Target, bacterial uroporphyrinogen-III C-methyltransferase: MYSIQCKRIYEEKTDKDGFRILTDRLWPRGITKERAALDNWAKEMSPSTFLRKTFNHKEENFPLFEKQYWEELEKNPEKEQFIALVREHLAHENVTLLYATKEERFNQAVVMEGWLKEKLSEEAKEHSA

Starting binder, a 124-residue nanobody (VHH): DVQLVESGGGLVQPGGSLRLSCAASGFTFDDYSMGWFRQAPGKEREFIGAISWGRIITYYAVSEKGRFTISRDNSKNTLYLQMNSLRPEDTAVYYCAAKLYSFHSLLDGTGLYWGQGTLVTVSS

The two are predicted to dock like this:
């Protein structure tokens, strides 16, 4: 069973990463495109500049950030294409959502992971009927 | 079918402690964010705190910080609320709630599965 997972972009790439997607809006400092080894840069699906500037990766602010970014994802005109891309790759490999921040818990990749899992879970229910 | 059953309520004296349990069935427990709410007579249902799917975050209402502890045991499909230093104003029906993946929905009470509630009475 293949899964969606989160990983810091500065950690070593492994074969278990599968399809590698960067979730930051800005290119991470200190890493080349060769080392990053991205399969996709979800720049258009990343948090807006407003959210990025108002969220400081603090636990106390994460619930509001999750709500606001979830709403941005739901309204994003590229959302169906992005979900389809993730679904396609999950048929044969893991999908790894990459992030730059040292904060492993309170970041945008974690929000996107939950959102994608919810969308794909609801699709599975609809088609199994 | 999603089912949530609270237990552990009862009568306790001020200053006492009580642990509530919420037994979950009918879904993959690990994938759900879980929370506790309460409703005192004549009052609106009030958020107490929540613990996210994946155990990423626990979050408490400011007024309850330090007295209550939320935890979950995914091997037993059970959510817990440890309540210490209980006061008469903590008297309420306590509800557990669940939402698939979404954590923020617990805070605003939107689209949740609910248990039936368990009564906690704090009185001398």
């Amino acid at each position: 069973m293949y899964s969606i997972q989160c990983k810091r972009i500065y950690e070593e790439k492994t074969d278990k990463d599968g399809f590698r997607i960067l979730t930051d809006r800005l290119w991470p400092r200190g890493i080349t495109k060769e080392r990053a080894a991205l399969d996709n840069w979800a720049k258009e699906m990343s948090p807006s500049t407003f959210l990025r500037k108002t969220f400081n990766h603090k636990e106390e602010n994460f619930p509001l950030f999750e709500k606001q970014y979830w709403e941005e994802l739901e309204k994003n005109p590229e959302k169906e294409q992005f979900i389809a891309l993730v679904r396609e790759h999950l048929a044969h490999e893991n999908v790894t959502l990459l992030y730059a921040t040292k904060e492993e818990r309170f970041n945008q990749a974690v929000v996107m992971e939950g959102w994608l899992k919810e969308k794909l879970s609801e699709e599975a229910k609809e088609h199994s009927a | 079918d999603v089912q949530l059953v609270e237990s552990g309520g009862g009568l306790v004296q001020p200053g006492g402690s009580l642990r509530l349990s919420c037994a979950a069935s009918g879904f993959t427990f690990d994938d759900y964010s879980m929370g506790w709410f309460r409703q005192a007579p004549g009052k609106e249902r009030e958020f107490i705190g929540a613990i996210s799917w994946g155990r990423i975050i626990t979050y408490y209402a400011v007024s309850e910080k330090g007295r209550f502890t939320i935890s979950r045991d995914n091997s037993k499909n059970t959510l817990y609320l440890q309540m210490n230093s209980l006061r008469p104003e903590d008297t309420a029906v306590y509800y557990c709630a669940a939402k698939l993946y979404s954590f923020h929905s617990l805070l605003d009470g939107t689209g949740l599965y609910w248990g039936q509630g368990t009564l906690v009475t704090v009185s001398s």

The site on the target is mostly helical. One stretch presents E59, F62, P63, E66, K67 and W70, another presents E113, G114, K117 and E118, and a loop adds R105 and F106. The starting binder meets this surface through W53, I56, I57 and Y59 in CDR2, and Y101, S102, F103, H104, L107 and D108 in CDR3. Numbering is sequential along each chain and follows no antibody scheme.

Nothing here has been assayed; all structures and effects on binding are computed. Each design is made from and compared with the working design, the best sequence up to that point. Mutations always refer to the binder.

The CDR3 pair S102R and L107V is a predicted winner for binding the target. Binder S102 rests against target W70; arginine keeps that contact and reaches target E118 to form a salt bridge, although it also nears the like charge of target K119. Valine, like the leucine it replaces, lies against target P63. Neither mutation can be credited alone, and both enter the working design.

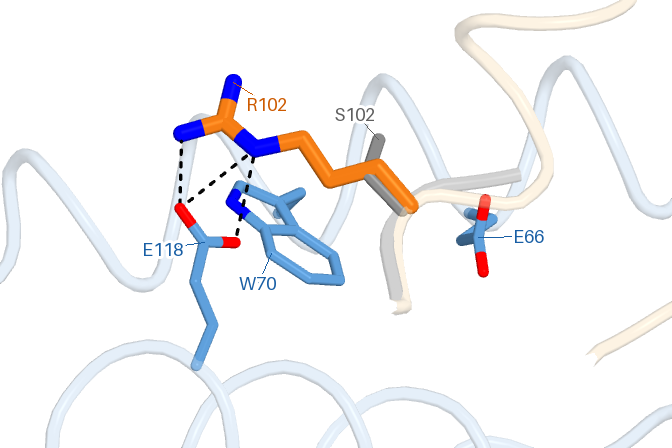
S102R beside target E66, W70 and E118, with the old side chain in gray, the new one in orange and target residues in blue. Throughout, dashed lines are the polar contacts of just the one model drawn; a bond that most other predictions lack is treated as absent in the text.

With F103L in place, the target is predicted to be engaged better than by the working design. In CDR3, phenylalanine touches target F62 and P63, whereas leucine touches only F62; both make a backbone hydrogen bond to target E66. Binder I56 also gains a backbone hydrogen bond to target R105, suggesting that the smaller hydrophobic side chain lets the loops settle more favorably. F103L is carried forward.

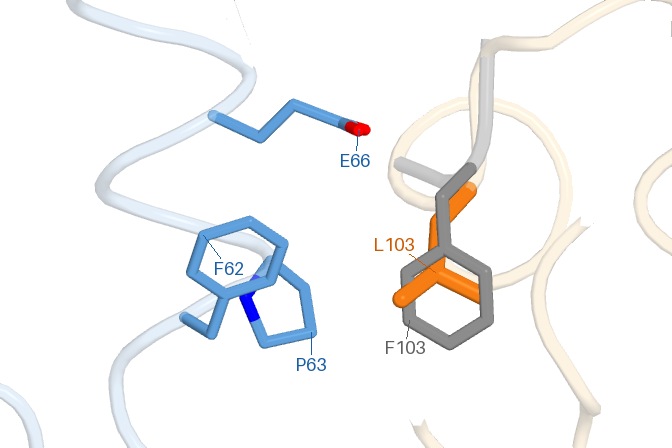
F103L with target F62, P63 and E66.

If the binder is given Y101L, it is expected to bind less strongly. Leucine at this CDR3 position meets target K117 and E118, as tyrosine does. Binder D31 gains a salt bridge to target K117, while binder I56 loses its hydrogen bond to target R105. A flat phenol ring may fit this helical surface better than a branched side chain. Y101 is kept.

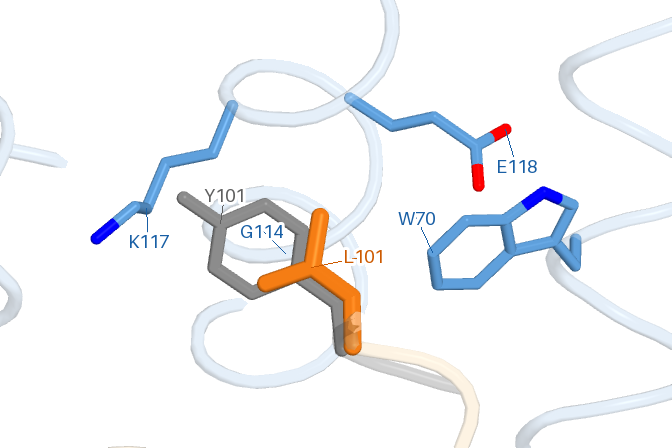
Y101L with target W70, G114, K117 and E118.

Carrying Y101R, the binder is greatly impaired in predicted binding. Arginine lies against target G114 and K117 but gives up E118, and binder I56 parts from target R105. New contacts from binder R55 to target V110 and E113 do not compensate. Loss of the ring and a positive charge beside target K117 are plausible causes, and the mutation is dropped.

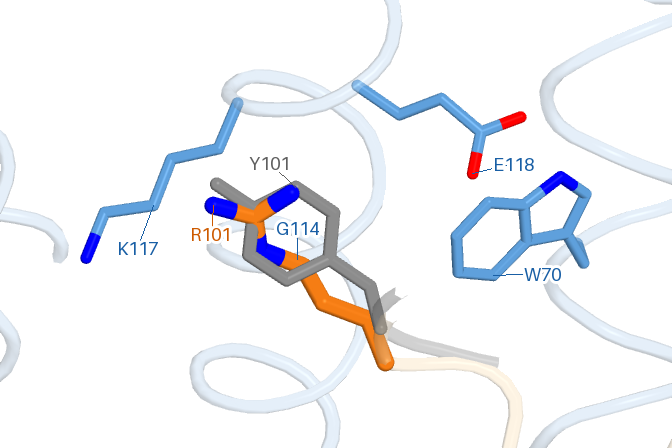
Y101R with target W70, G114, K117 and E118.

Following R102K and V107T, computed binding is sharply reduced. Lysine preserves the contact with target W70 and the salt bridge to E118, and threonine still meets target P63, so the local contacts do not explain the result. Further away, binder I56 and I57 lose their packing against target R105 and F62, respectively. Neither mutation is retained.

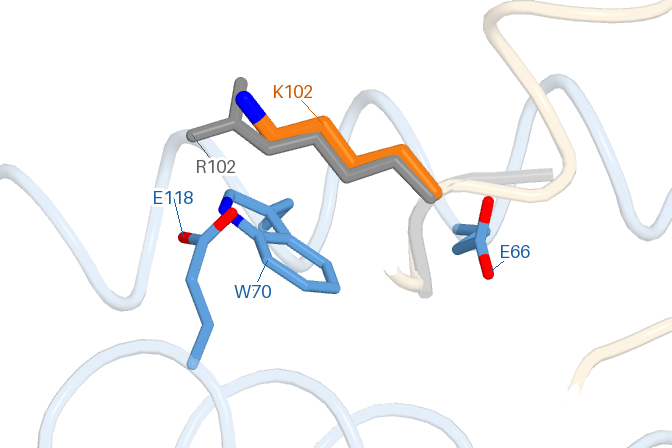
R102K with target E66, W70 and E118.

The combination of I57E and Y101H is a predicted loser by a wide margin. In the working design, binder I57 sits against target F62 and F106, and binder Y101 against target K117 and E118. The mutant cannot be placed reliably on the target, so its contacts are unknown. A carboxylate beside two phenylalanines would probably be costly, but its effect cannot be separated from that of the histidine. The working design stands.

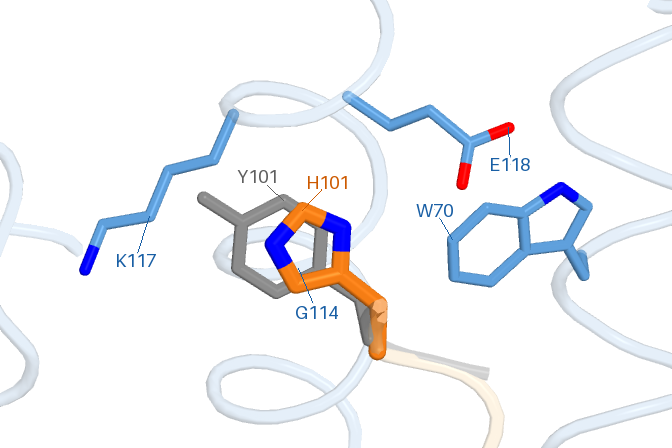
Y101H with target W70, G114, K117 and E118.

With L103T in place, the modelled binder engages the target far worse. The backbone hydrogen bond to target E66 survives, but the side chain no longer reaches target F62, and binder I56 stops packing against target R105. Threonine is probably too short and polar for a spot that accepts leucine or, less well, phenylalanine. L103 stays.

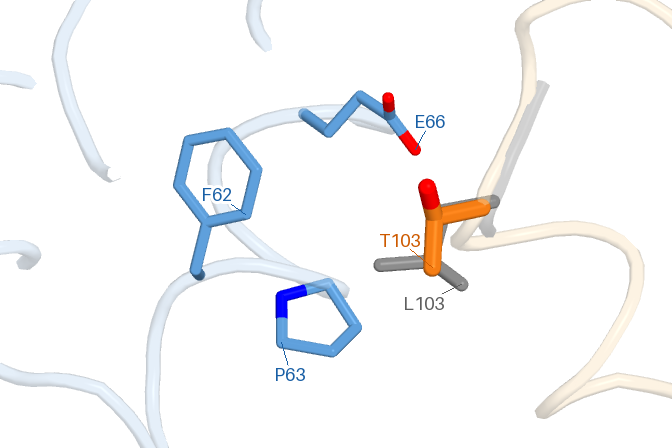
L103T with target F62, P63 and E66.

If T58P and V107A are introduced, the binder is expected to bind much less strongly. Position 58 in CDR2 only grazes target E59 as either residue, while alanine at 107 loses valine's steady contact with target P63. Binder I56 and I57 release target R105 and F62, although binder R55 gains target V110 and E113. Proline may distort CDR2 and alanine may leave a gap; both are discarded.

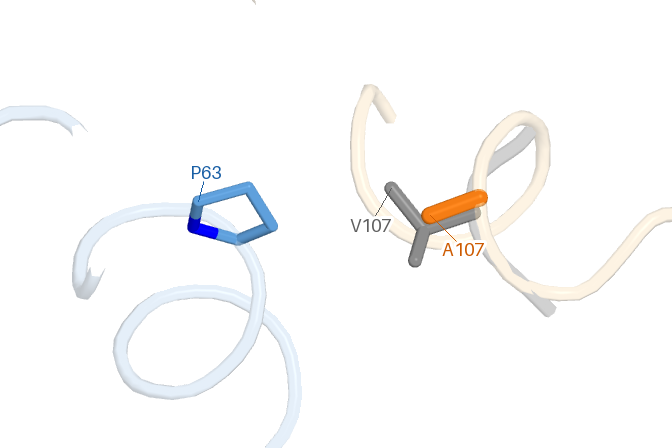
V107A with target P63.

Carrying I57L and R102Y, the design is severely impaired in computed binding. Leucine keeps target F62 and F106 and adds E59. Tyrosine stays on target W70 but exchanges the E118 salt bridge for packing against E66. Binder W53, L103 and H104 lose packing with target K117, F62 and E66, respectively, which could reflect crowding by the new ring or the altered branching at 57. The pair is not adopted.

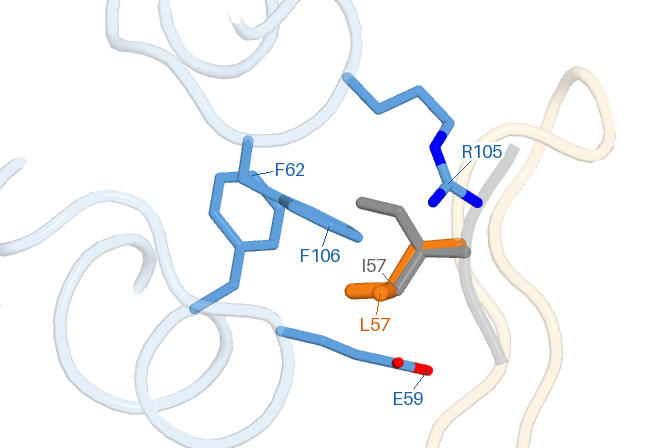
I57L with target E59, F62, R105 and F106.

Following I56N, predicted binding is greatly enhanced. Asparagine at this CDR2 position keeps the backbone hydrogen bond to target R105 but gives up isoleucine's packing against it. Its neighbor, binder R55, gains a backbone hydrogen bond to target R105 and settles against R105 and V110. The benefit thus seems indirect, with a small polar residue allowing the loop to seat R55. I56N joins the working design.

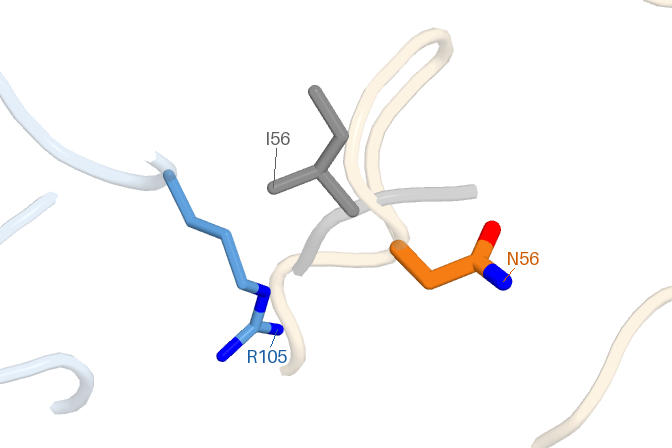
I56N with target R105.

W53D ranks as a heavy loser in predicted binding. The CDR2 tryptophan covers target E113, G114 and K117, where the glycine leaves room for a broad ring against the helix. Aspartate makes no lasting contact, and binder R55 and I57 lose target R105 and E59, respectively. Lost packing, perhaps with repulsion from target E113, is the likely cause. W53 is kept.

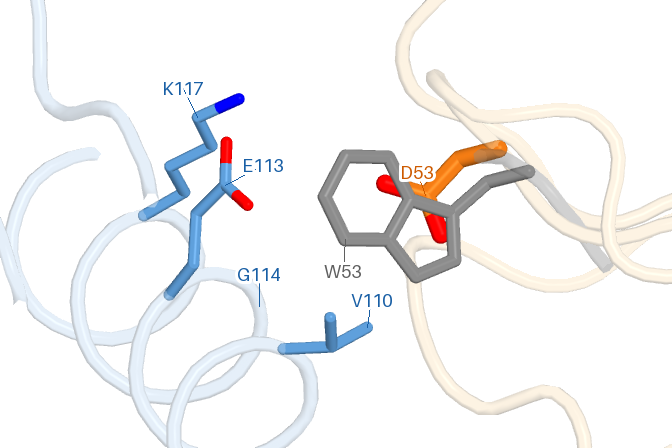
W53D with target V110, E113, G114 and K117.

With I57L and R102Y in place, now alongside N56, predicted engagement is far worse than for the working design. Leucine holds target F62, R105 and F106 but not E59. Tyrosine lies against target E66, K67 and W70, without the salt bridge to E118. Hydrogen bonds from binder N56 to target R105 and from binder T58 to target E59 disappear. The pair is set aside on this background too, with neither member singled out.

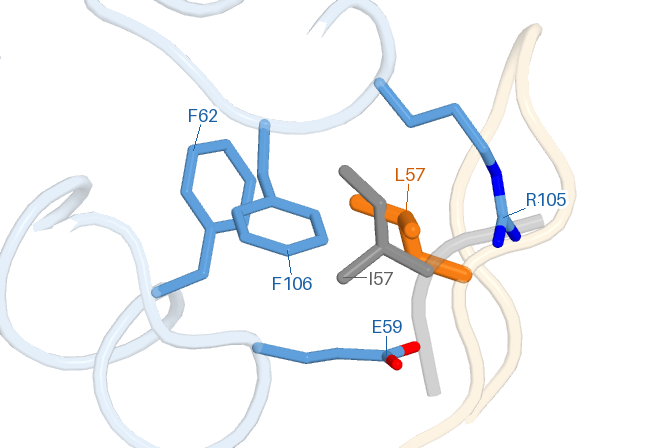
I57L with target E59, F62, R105 and F106.

If the binder receives I57L and Y101W, it is expected to bind less strongly. Leucine touches the same target residues as isoleucine, and tryptophan adds target S121 to tyrosine's G114, K117 and E118. However, CDR2 loses the backbone hydrogen bonds linking binder R55 and N56 to target R105, and binder T58 to target E59. The wider coverage apparently does not repay that disturbance, and the working design is unchanged.

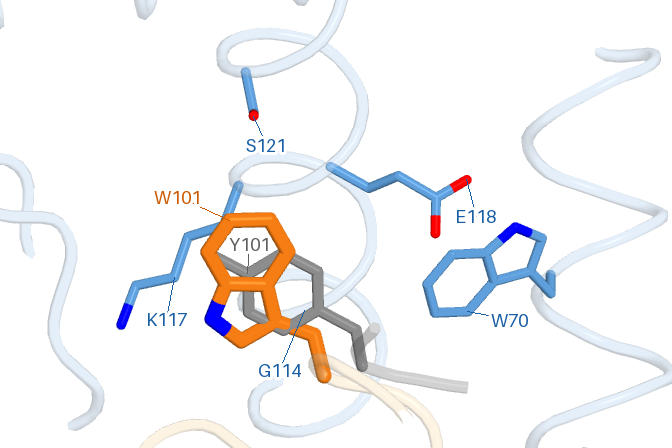
Y101W with target W70, G114, K117, E118 and S121.

Carrying R102P, the binder is essentially unchanged in predicted binding. Proline maintains the contact with target W70, but the salt bridge to E118 goes, as does the contact of binder L103 with target F62. The salt bridge therefore appears dispensable, or is offset by proline stiffening CDR3, and its loss is unlikely to account alone for the designs with R102Y. R102 remains in the working design.

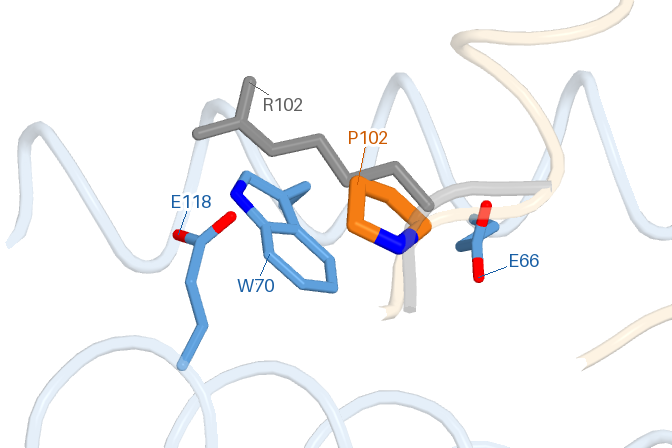
R102P with target E66, W70 and E118.

Following D108I, modelled binding is reduced. The CDR3 aspartate forms a salt bridge with target K67, whereas isoleucine merely rests against that lysine. No other contact changes, which points to the charge pairing as the useful feature here. D108 is retained.

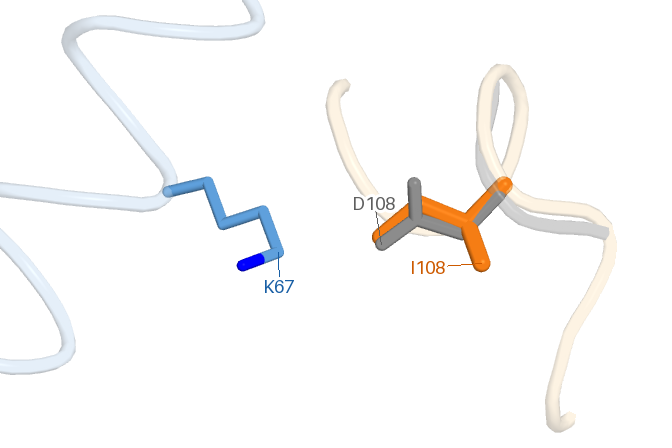
D108I with target K67.

R55K together with L103W is a predicted loser, and by a large margin. Lysine keeps the salt bridge to target E113 but lacks arginine's contacts with target R105 and V110. Tryptophan touches target F62 but loses P63 and the backbone hydrogen bond to E66. Binder N56 and I57 also lose contacts, while binder Y59 and K65 pick up target E59. The indole may be too bulky, or lysine a poor substitute for arginine, and neither is carried forward.

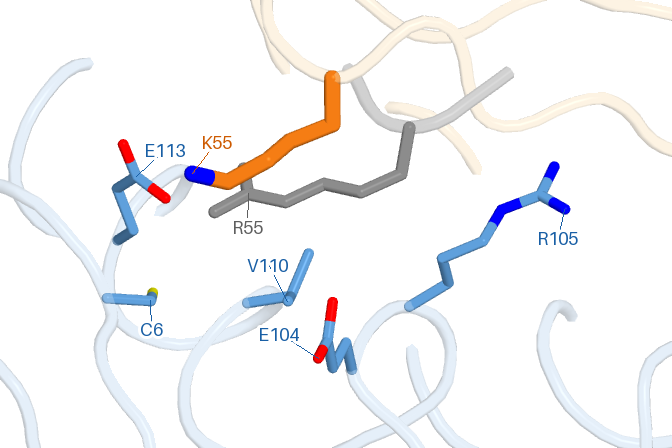
R55K with target C6, E104, R105, V110 and E113.

The best design overall carries I56N, S102R, F103L and L107V. It is predicted to bind far better than the starting binder, and its interface is modelled with confidence.

Final sequence: DVQLVESGGGLVQPGGSLRLSCAASGFTFDDYSMGWFRQAPGKEREFIGAISWGRNITYYAVSEKGRFTISRDNSKNTLYLQMNSLRPEDTAVYYCAAKLYRLHSLVDGTGLYWGQGTLVTVSS

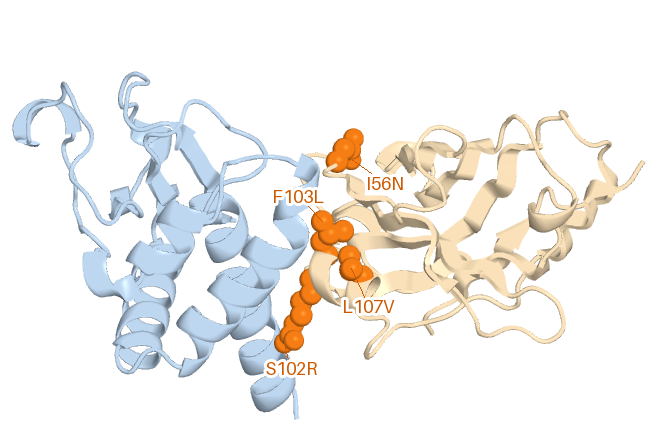
The whole final complex, with the target in pale blue, the binder in pale orange and side chains that differ from the start as orange spheres.

The predictions favor a binder that holds the target's helices and its R105 loop together. In CDR2, this means a broad aromatic at 53 over target G114, arginine at 55 spanning target R105, V110 and E113, a small polar asparagine at 56, and isoleucine at 57 against target F62 and F106. In CDR3, they favor tyrosine at 101 against target K117 and E118, arginine or proline at 102 on target W70, leucine at 103 near target F62, and an acid at 108 opposite target K67. Binder V107 covers target P63, though it is varied only in pairs, and binder H104, which hydrogen-bonds to target E66, is never varied.

The predictions disfavor aspartate at binder position 53, leucine or arginine at 101, threonine at 103 and isoleucine at 108. Paired mutations also counsel caution, with less certainty, over charge or altered branching at 57, proline at 58, bulky rings at 102 and 103, and smaller or more polar residues at 107. Many of the poorer designs loosen the hold of CDR2 on target R105, even when the mutation lies in CDR3, so a side chain is best judged by how the whole interface responds.